Researcher: The binder covers a patch of strands and loops on a bacterial cupin domain, where prolines and small residues lie among acidic side chains and arginines.

The target sequence is: MTVVRHADRRRTETPNAVMTTLASPTLGGSGHALWQVRMDPGAAGPEHRMTGEQLWTVVDGAATVEIEGDGPSELGPGDTVVLPAGRLRRIVADERAGLSALVTGPGDARAELSDGTDRGTPGWIA

The starting antibody Fv, numbered sequentially along each chain, is: VH: QVQLVQSGAEVKKPGASVKVSCKAFGYTFTGYSIHWVRQAPGQGLEWVGWIDPESGDANYAQKFQGRVTMTRDTSISTAYMELSRLRSDDTAVYYCARKGSKGNALGIWGQGTMVTVSS VL: DIQMTQSPSSVSASVGDRVTIACRASESISIHLNWYQQRPGKAPQLLIYAADKLESGVPSRFSGSGSGTDFTLTINSLQPEDFATYYCQQNLEYPLTFGGGTKLEIK

The predicted pose of the binder on its target:
């Protein structure tokens, strides 16, 4: 059993979001990653695919999920979206409230941009 | 009335250090990262790095790693950038900037601080 | 690092003209492209964020377009205050990187 204490969480900031890793392969030795995402009002992540499934639960604010093969879906607090592996997606935070979400997926998942650029395993997942 | 106000111009010799301040007004200082961008005379814009005022964590462009230190004092809502081992090609205007309230672009800029490095 | 290339490096134009400025990223940056205006002796000012969204207070004669690697800033009906240097900048990933600038001069 491994406890990751609140004080030991890893914070990673990109221009588009702040991720706080709660557990991952390098934080607690888990094969699953678990992290918090905060996106400011109107922020948009890149269009990308992941090699693993992700679950996103909205904690606060709202988001639009745009995913290949489906129409866009609006999410609010308490909603959970299942993002299949391999499908191109983009997360757009609400223009007024932004987004706070809890996210999980495989700790070895890799990201790829829409043009095929391999981004490897994001630092907040690894 | 969101505003960033920087310290005055500095003249330094090669090998010295400079510390530029950036005081924030009109918003919760710890809620937004502070970025530093420089511009050599007649040249374009170059990102130096950023600091998270809440944690004090900073990240620097590789070019400045080992020579730049970004700090802050939350009690006076002020960020600092210190650049050491100055060279003549560090002569530039140094700006602090914060993202705007929408999107992730740098919407709020300080007035700039001219740092001149000459022998 | 993502390199940003602007063209042209300078352009001469008259009040009332329509001007376009191009910006190209070395790899896809989706819509994470911003445009700034810098008047001589002043700090940069944000014009456009997220490729095509106008910052508050920016006149509607400014517009942005593009996604992926190719982006354009358009200024319709130039005004005297528009003679400045314009920079594109990506914010998909750190380090943040700027284009080399386009100086817009009065003809």
């Amino acid at each position: 059993m491994t406890v990751v204490r609140h004080a030991d969480r890893r914070r990673t900031e990109t221009p588009n979001a702040v991720m706080t890793t709660l557990a991952s392969p390098t934080l607690g030795g888990s094969g699953h990653a678990l992290w918090q995402v905060r996106m400011d009002p109107g922020a948009a992540g890149p269009e990308h695919r992941m090699t693993g499934e992700q679950l996103w639960t909205v904690v606060d604010g709202a988001a639009t999920v745009e995913i290949e093969g489906d129409g866009p879906s609006e999410l609010g607090p308490g909603d959970t979206v299942v993002l299949p592996a391999g499908r191109l997606r983009r997360i757009v935070a609400d223009e007024r409230a932004g987004l706070s979400a809890l996210v999980t997926g495989p700790g070895d998942a890799r990201a790829e941009l829409s043009d095929g650029t391999d981004r490897g395993t994001p630092g907040w997942i690894a | 009335q969101v505003q960033l106000v920087q310290s005055g111009a500095e003249v330094k010799k090669p090998g010295a250090s400079v510390k530029v301040s950036c005081k924030a007004f009109g918003y919760t200082f710890t809620g937004y990262s502070i970025h530093w961008v420089r511009q050599a005379p007649g040249q374009g814009l170059e990102w130096v790095g950023w600091i998270d005022p809440e944690s004090g964590d900073a990240n620097y462009a590789q070019k400045f790693q080992g020579r730049v230190t970004m700090t802050r004092d939350t009690s006076i809502s002020t960020a600092y950038m210190e650049l050491s081992r100055l060279r003549s090609d560090d002569t530039a205007v140094y700006y602090c900037a914060r993202k705007g309230s929408k999107g992730n672009a740098l919407g709020i800029w300080g007035q700039g601080t001219m740092v001149t490095v000459s022998s | 690092d993502i390199q940003m290339t602007q063209s042209p490096s300078s352009v001469s134009a008259s009040v009332g003209d329509r001007v376009t400025i191009a910006c190209r990223a070395s790899e896809s940056i989706s819509i994470h492209l911003n445009w700034y205006q810098q008047r001589p002796g002043k700090a940069p000012q944000l014009l456009i964020y997220a490729a095509d969204k106008l910052e508050s207070g920016v006149p509607s004669r400014f517009s942005g377009s593009g996604s992926g690697t190719d982006f354009t800033l358009t200024i319709n009906s130039l005004q005297p205050e528009d003679f400045a240097t314009y920079y594109c900048q990506q914010n998909l990933e750190y380090p943040l990187t700027f284009g080399g600038g386009t100086k817009l001069e009065i003809k």

Modeller: All structures and shifts in binding here are computed, not measured. Each candidate is built on the incumbent, the best design so far, and compared with it. Its changes carry forward only when I say so.

Researcher: In CDR-H2, heavy-chain W50 rests against target E13. What does W50N do?

Modeller: It is predicted to be helpful, and it is kept. The asparagine hydrogen-bonds to target E13, as light-chain Y94 now does too. That carboxylate probably prefers a small polar partner to a bulky ring.

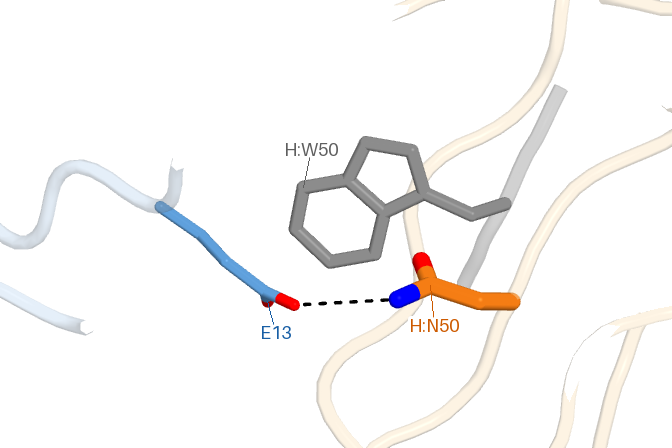
Heavy-chain W50N beside target E13, with the old side chain gray, the new one orange and the target blue. Here and below, any dashes link polar atoms that lie close in one sampled model; the text goes by what most predictions agree on, which may be fewer bonds.

Researcher: Light-chain Y94, in CDR-L3, has that bond and lies along target E13, T14 and P15. What about Y94R?

Modeller: It is predicted to be severely damaging. No reliable binding arrangement emerges. Arginine could in principle pair with the glutamate, but apparently cannot replace the ring's fit.

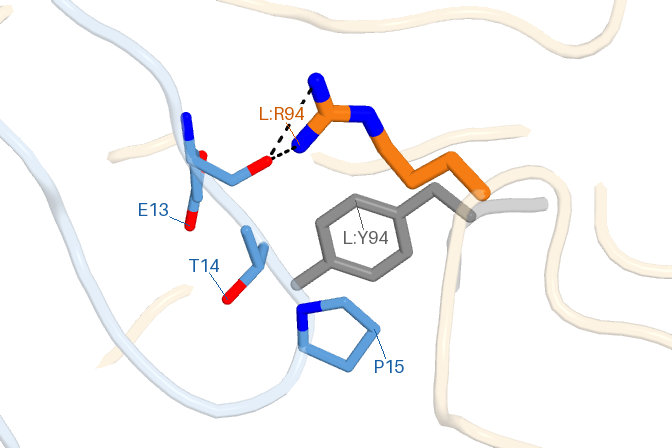
Light-chain Y94R with target E13, T14 and P15.

Researcher: Take heavy-chain Y32T, D57E and N104D together. Y32 grazes target D40 and P41, D57 pairs with target R11, and N104, in CDR-H3, touches target A43 and hydrogen-bonds to N16 and the A44 backbone.

Modeller: This candidate is predicted to bind more tightly and becomes the incumbent. Heavy-chain E57 keeps the salt bridge, while D104 keeps its packing without the hydrogen bonds. Heavy-chain K99 gains a salt bridge to target D40, and light-chain E27 loses one to target R119. No single change can take the credit.

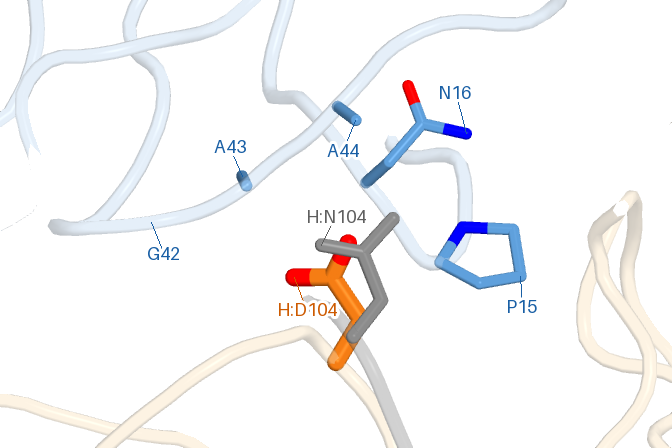
Heavy-chain N104D with target N16, A43 and A44.

Researcher: Heavy-chain S33, in CDR-H1, only just reaches target E13. How does S33N fare?

Modeller: The modelled interaction gets much weaker. The asparagine hydrogen-bonds to target E13, but heavy-chain K99 and K102 lose their salt bridges to target D40 and E95. The larger side chain may displace CDR-H3.

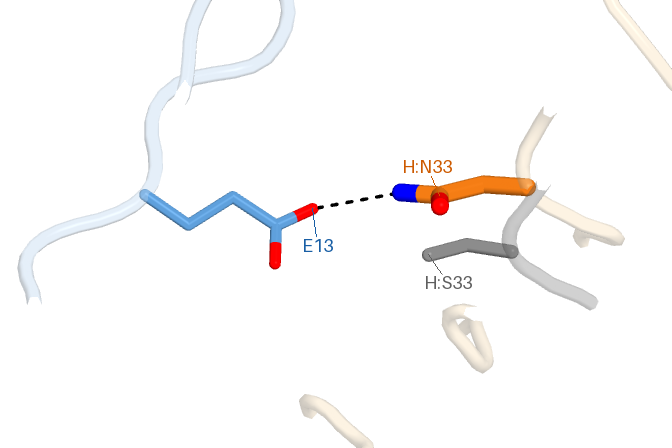
Heavy-chain S33N beside target E13.

Researcher: What of heavy-chain E57R with light-chain S30G and L92W? The glutamate pairs with target R11, the serine skims target P46 and E47, and the leucine leans on that same proline.

Modeller: The set is computed to be strongly unfavorable, and yields no dependable complex. Facing target R11 with another arginine plausibly causes repulsion, though the other changes could contribute.

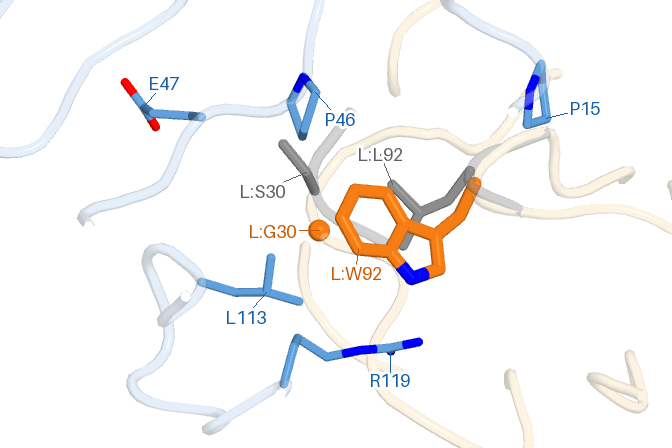
Light-chain L92W and S30G with target P46, E47, L113 and R119.

Researcher: In CDR-L3, light-chain N91 contacts target P15, and light-chain E93 pairs with target R119. What happens with N91K and E93M?

Modeller: The candidate is predicted to bind far more weakly. The lysine adds a hydrogen bond to target N16, but methionine merely rests against target R119. Losing that charge pair, along with the one between heavy-chain K102 and target E95, may outweigh the gain.

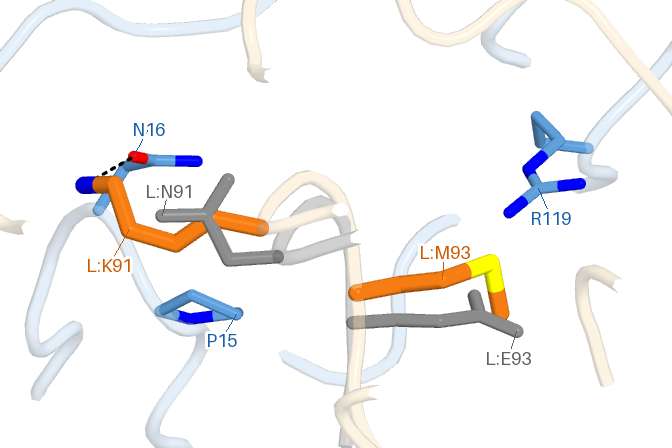
Light-chain N91K and E93M with target P15, N16 and R119.

Researcher: And heavy-chain D52L with light-chain N91S? The CDR-H2 aspartate bridges to target R11, close to E13, and the asparagine sits against target P15.

Modeller: They are predicted to be very harmful, and the antibody cannot be placed with confidence. Leucine cannot balance the arginine's charge, a likely cost, although neither change appears alone.

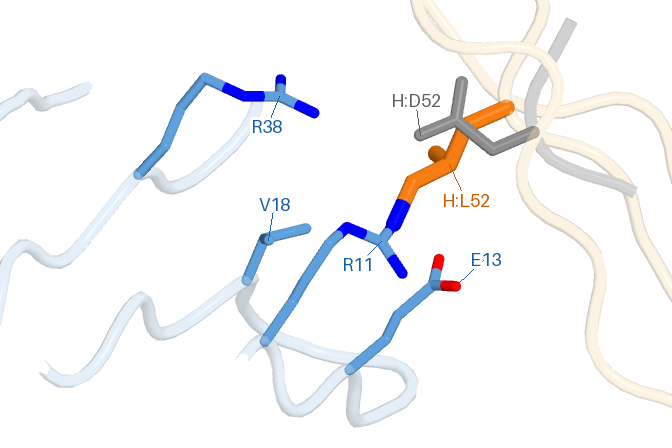
Heavy-chain D52L with target R11, E13 and R38.

Researcher: Consider heavy-chain G103S with light-chain H32R and Y94S. The glycine brushes target P41 and G42, the CDR-L1 histidine covers target G45 and P46, and the tyrosine spans target E13 to P15.

Modeller: This is computed to be highly unfavorable. Without a trustworthy structure the cause is uncertain, but removing the tyrosine is a suspect, given light-chain Y94R.

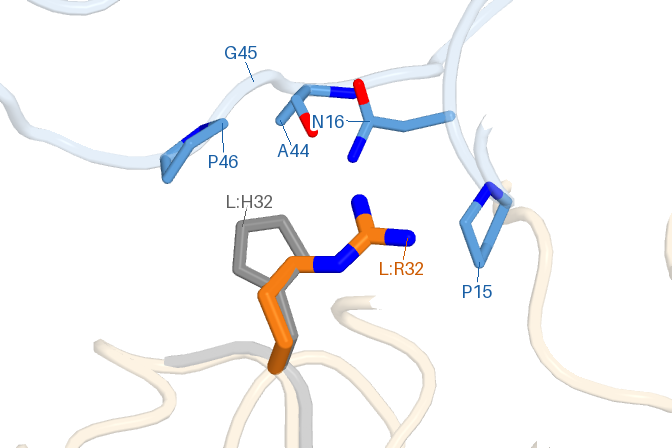
Light-chain H32R, overlaid on the incumbent's pose, with target N16, G45 and P46.

Researcher: Heavy-chain G31 lightly touches target D40, and light-chain S30 skims target P46 and E47. What do G31D and S30D bring?

Modeller: The modelled interaction gets stronger, and both are kept. Heavy-chain D31 stays peripheral. Light-chain D30 meets target P46, hydrogen-bonds to the E47 backbone and forms a salt bridge with R90. Those contacts probably outweigh the nearby negative charge of target E47, though the two changes are not separated.

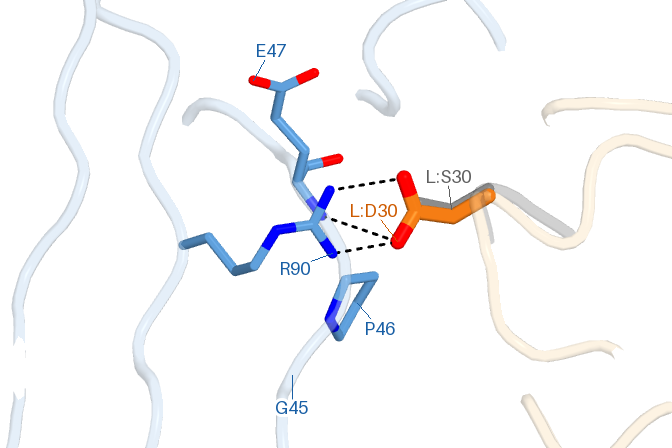
Light-chain S30D with target P46, E47 and R90.

Researcher: How about heavy-chain K102I and light-chain L92F? The lysine now hardly reaches target E95, and the leucine contacts target P46.

Modeller: The pair is predicted to be advantageous and joins the incumbent. Isoleucine settles against target E95, while phenylalanine spans target P46, L113 and R119. Heavy-chain G103 gains a backbone hydrogen bond with target P41, and light-chain E27 again pairs with target R119. Broader nonpolar contact from either change may explain it.

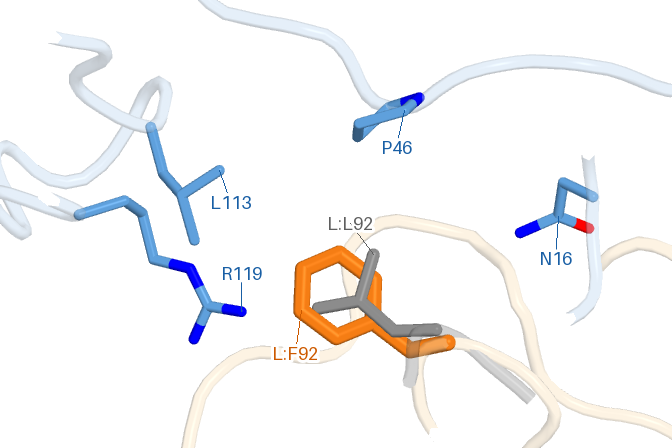
Light-chain L92F with target P46, L113 and R119.

Researcher: Light-chain Y94 still bonds to target E13 and covers E13 through P15. What does Y94L do?

Modeller: It is predicted to be harmful. Leucine still touches target E13 and P15, but loses T14 and the hydrogen bond. Nonpolar bulk alone seems to do only part of tyrosine's job.

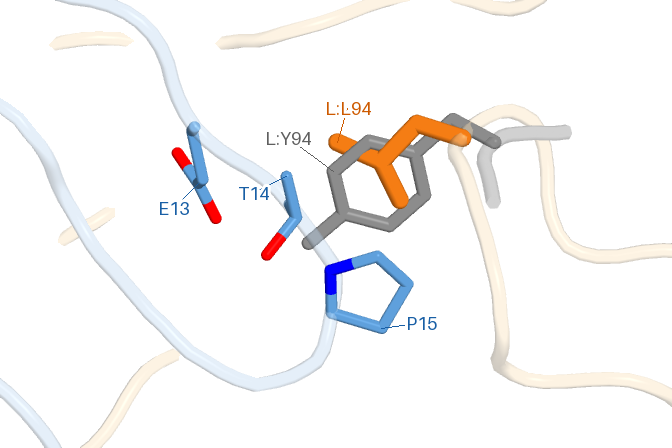
Light-chain Y94L with target E13, T14 and P15.

Researcher: Heavy-chain G103 has its backbone bond to target P41, and light-chain L96 rests on target P15. What about G103Y with L96Y?

Modeller: The modelled interaction gets far weaker. Light-chain Y96 retains the proline contact, but heavy-chain Y103 loses the bond and only grazes the target loop. Glycine may allow a close approach that a ring prevents, though either tyrosine could be responsible.

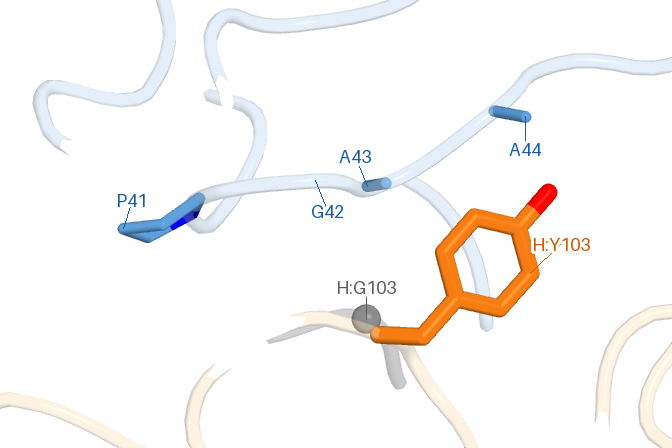
Heavy-chain G103Y with target P41, G42, A43 and A44.

Researcher: Suppose heavy-chain E57D and I102R come with light-chain H32Q. The glutamate pairs with target R11 and the isoleucine touches target E95. The histidine contacts target P46 and hydrogen-bonds to N16 and the A44 backbone.

Modeller: That candidate is predicted to bind more weakly. Heavy-chain D57 and R102 form salt bridges with target R11 and E95, but glutamine keeps only the backbone bond. The histidine's lost contacts may matter more than an added charge pair.

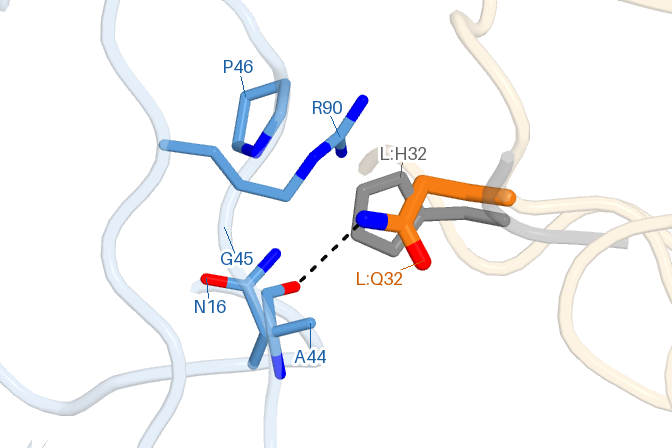
Light-chain H32Q with target N16, A44 and P46.

Researcher: And heavy-chain E57W with D104I? The glutamate bridges to target R11, while the aspartate lies against target P15 and A43, near the like charge of D40.

Modeller: They are predicted to be tolerated, with binding about level, so the incumbent stays. Tryptophan lies against target R11 and hydrogen-bonds to E13, and isoleucine adds contact with target N16. Gains seem to offset losses, which include the salt bridges from heavy-chain E57 and K99.

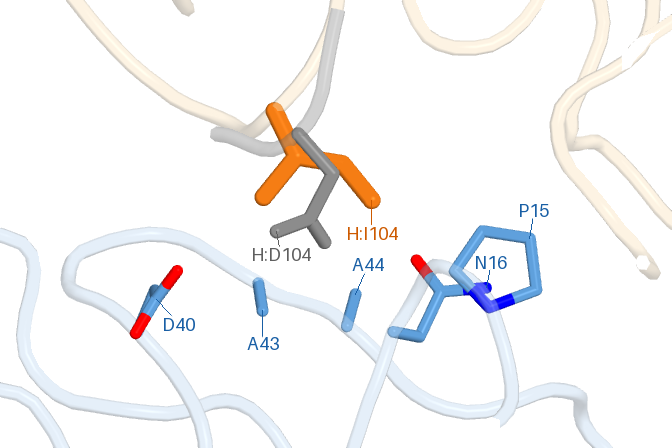
Heavy-chain D104I with target P15, N16 and A43.

Researcher: Heavy-chain N50 hydrogen-bonds to target E13, and heavy-chain D104 still touches target P15 and A43. What follows from N50R and D104Y?

Modeller: The combination is computed to be unfavorable. Arginine forms a salt bridge with target E13, and tyrosine packs more widely and bonds to the target's D40 backbone. Heavy-chain N59 loses its bond to target E13, but the contacts do not clearly explain the result.

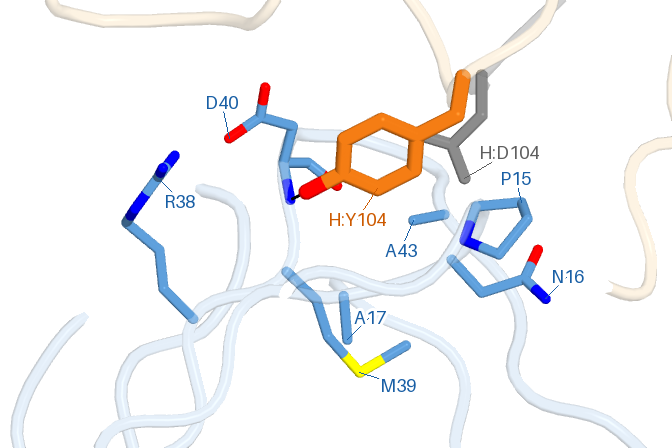
Heavy-chain D104Y with target P15, N16, D40 and A43.

Researcher: What about light-chain Y94N and L96M? Both old residues contact target P15, and the tyrosine also engages target E13 and T14.

Modeller: They are predicted to be damaging. Both keep the proline contact, but asparagine bonds to the target's E13 backbone and no longer covers E13 or T14. Heavy-chain K99 also loses its salt bridge. The missing ring is again a plausible cause.

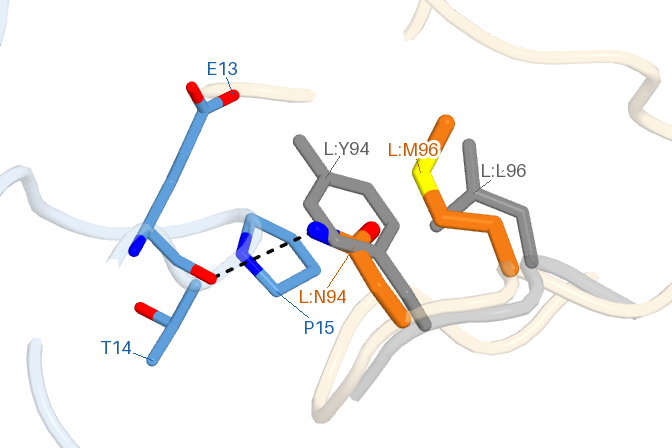
Light-chain Y94N and L96M with target E13, T14 and P15.

Researcher: Light-chain D30 touches target P46, bonds to the E47 backbone and pairs with R90. How does D30R fare?

Modeller: It is predicted to be very harmful, leaving no credible bound structure. The reversed charge probably repels target R90, which seems to matter more here than the neighboring E47.

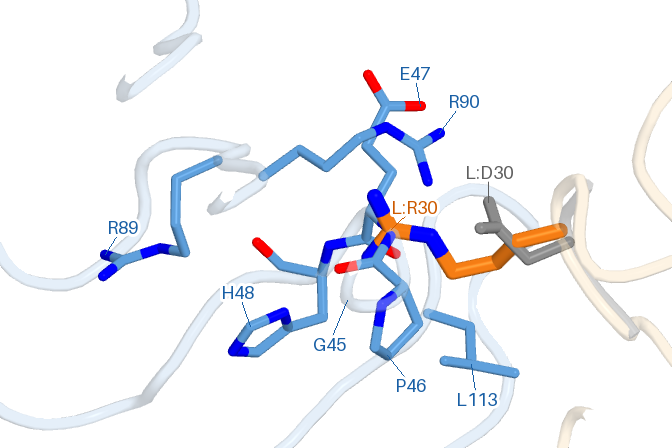
Light-chain D30R, overlaid on the incumbent's pose, with target P46, E47 and R90.

Researcher: Which design comes out best overall?

Modeller: The one carrying heavy-chain G31D, Y32T, W50N, D57E, K102I and N104D with light-chain S30D and L92F. It is predicted to bind far more tightly than the start, and its interface is modelled with confidence.

Its sequence is: VH: QVQLVQSGAEVKKPGASVKVSCKAFGYTFTDTSIHWVRQAPGQGLEWVGNIDPESGEANYAQKFQGRVTMTRDTSISTAYMELSRLRSDDTAVYYCARKGSIGDALGIWGQGTMVTVSS VL: DIQMTQSPSSVSASVGDRVTIACRASESIDIHLNWYQQRPGKAPQLLIYAADKLESGVPSRFSGSGSGTDFTLTINSLQPEDFATYYCQQNFEYPLTFGGGTKLEIK

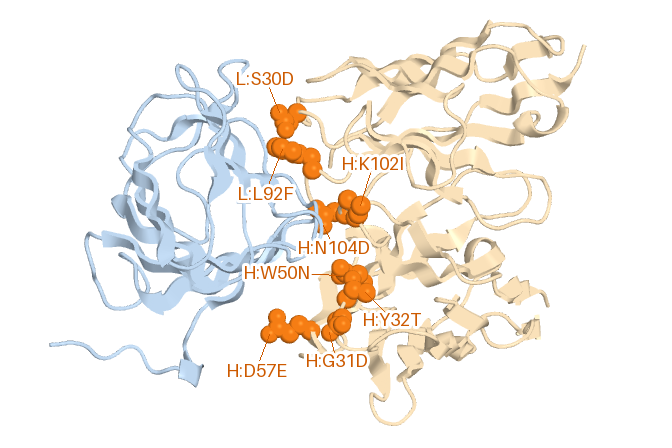
The whole final complex, with the target pale blue, the binder pale orange and side chains that differ from the start as orange spheres.

Researcher: So what does this target want from a binder?

Modeller: The predictions favor acids facing its arginines: heavy-chain D52 and E57 at target R11, light-chain D30 at target R90, and light-chain E27 and E93 at target R119. Heavy-chain K99 supplies the opposite pairing, with target D40. Target E13 suits neutral hydrogen-bond donors, notably a compact asparagine at heavy-chain 50 and tyrosine at light-chain 94.

They also favor covering the prolines, with light-chain N91, Y94 and L96 around target P15, and the rings of light-chain H32 and F92 at target P46. Heavy-chain G103 lies close to target P41, with nonpolar heavy-chain I102 against target E95. Heavy-chain 57 and 104 have some latitude, accepting tryptophan and isoleucine together.

The clearest things to avoid, on single-change evidence, are replacing light-chain Y94, arginine at light-chain 30 and asparagine at heavy-chain 33. Grouped changes also caution against removing the acids at heavy-chain 52 and light-chain 93, replacing light-chain H32 or enlarging heavy-chain G103. An added hydrogen bond or salt bridge often fails to improve predicted binding when existing contacts are lost with it.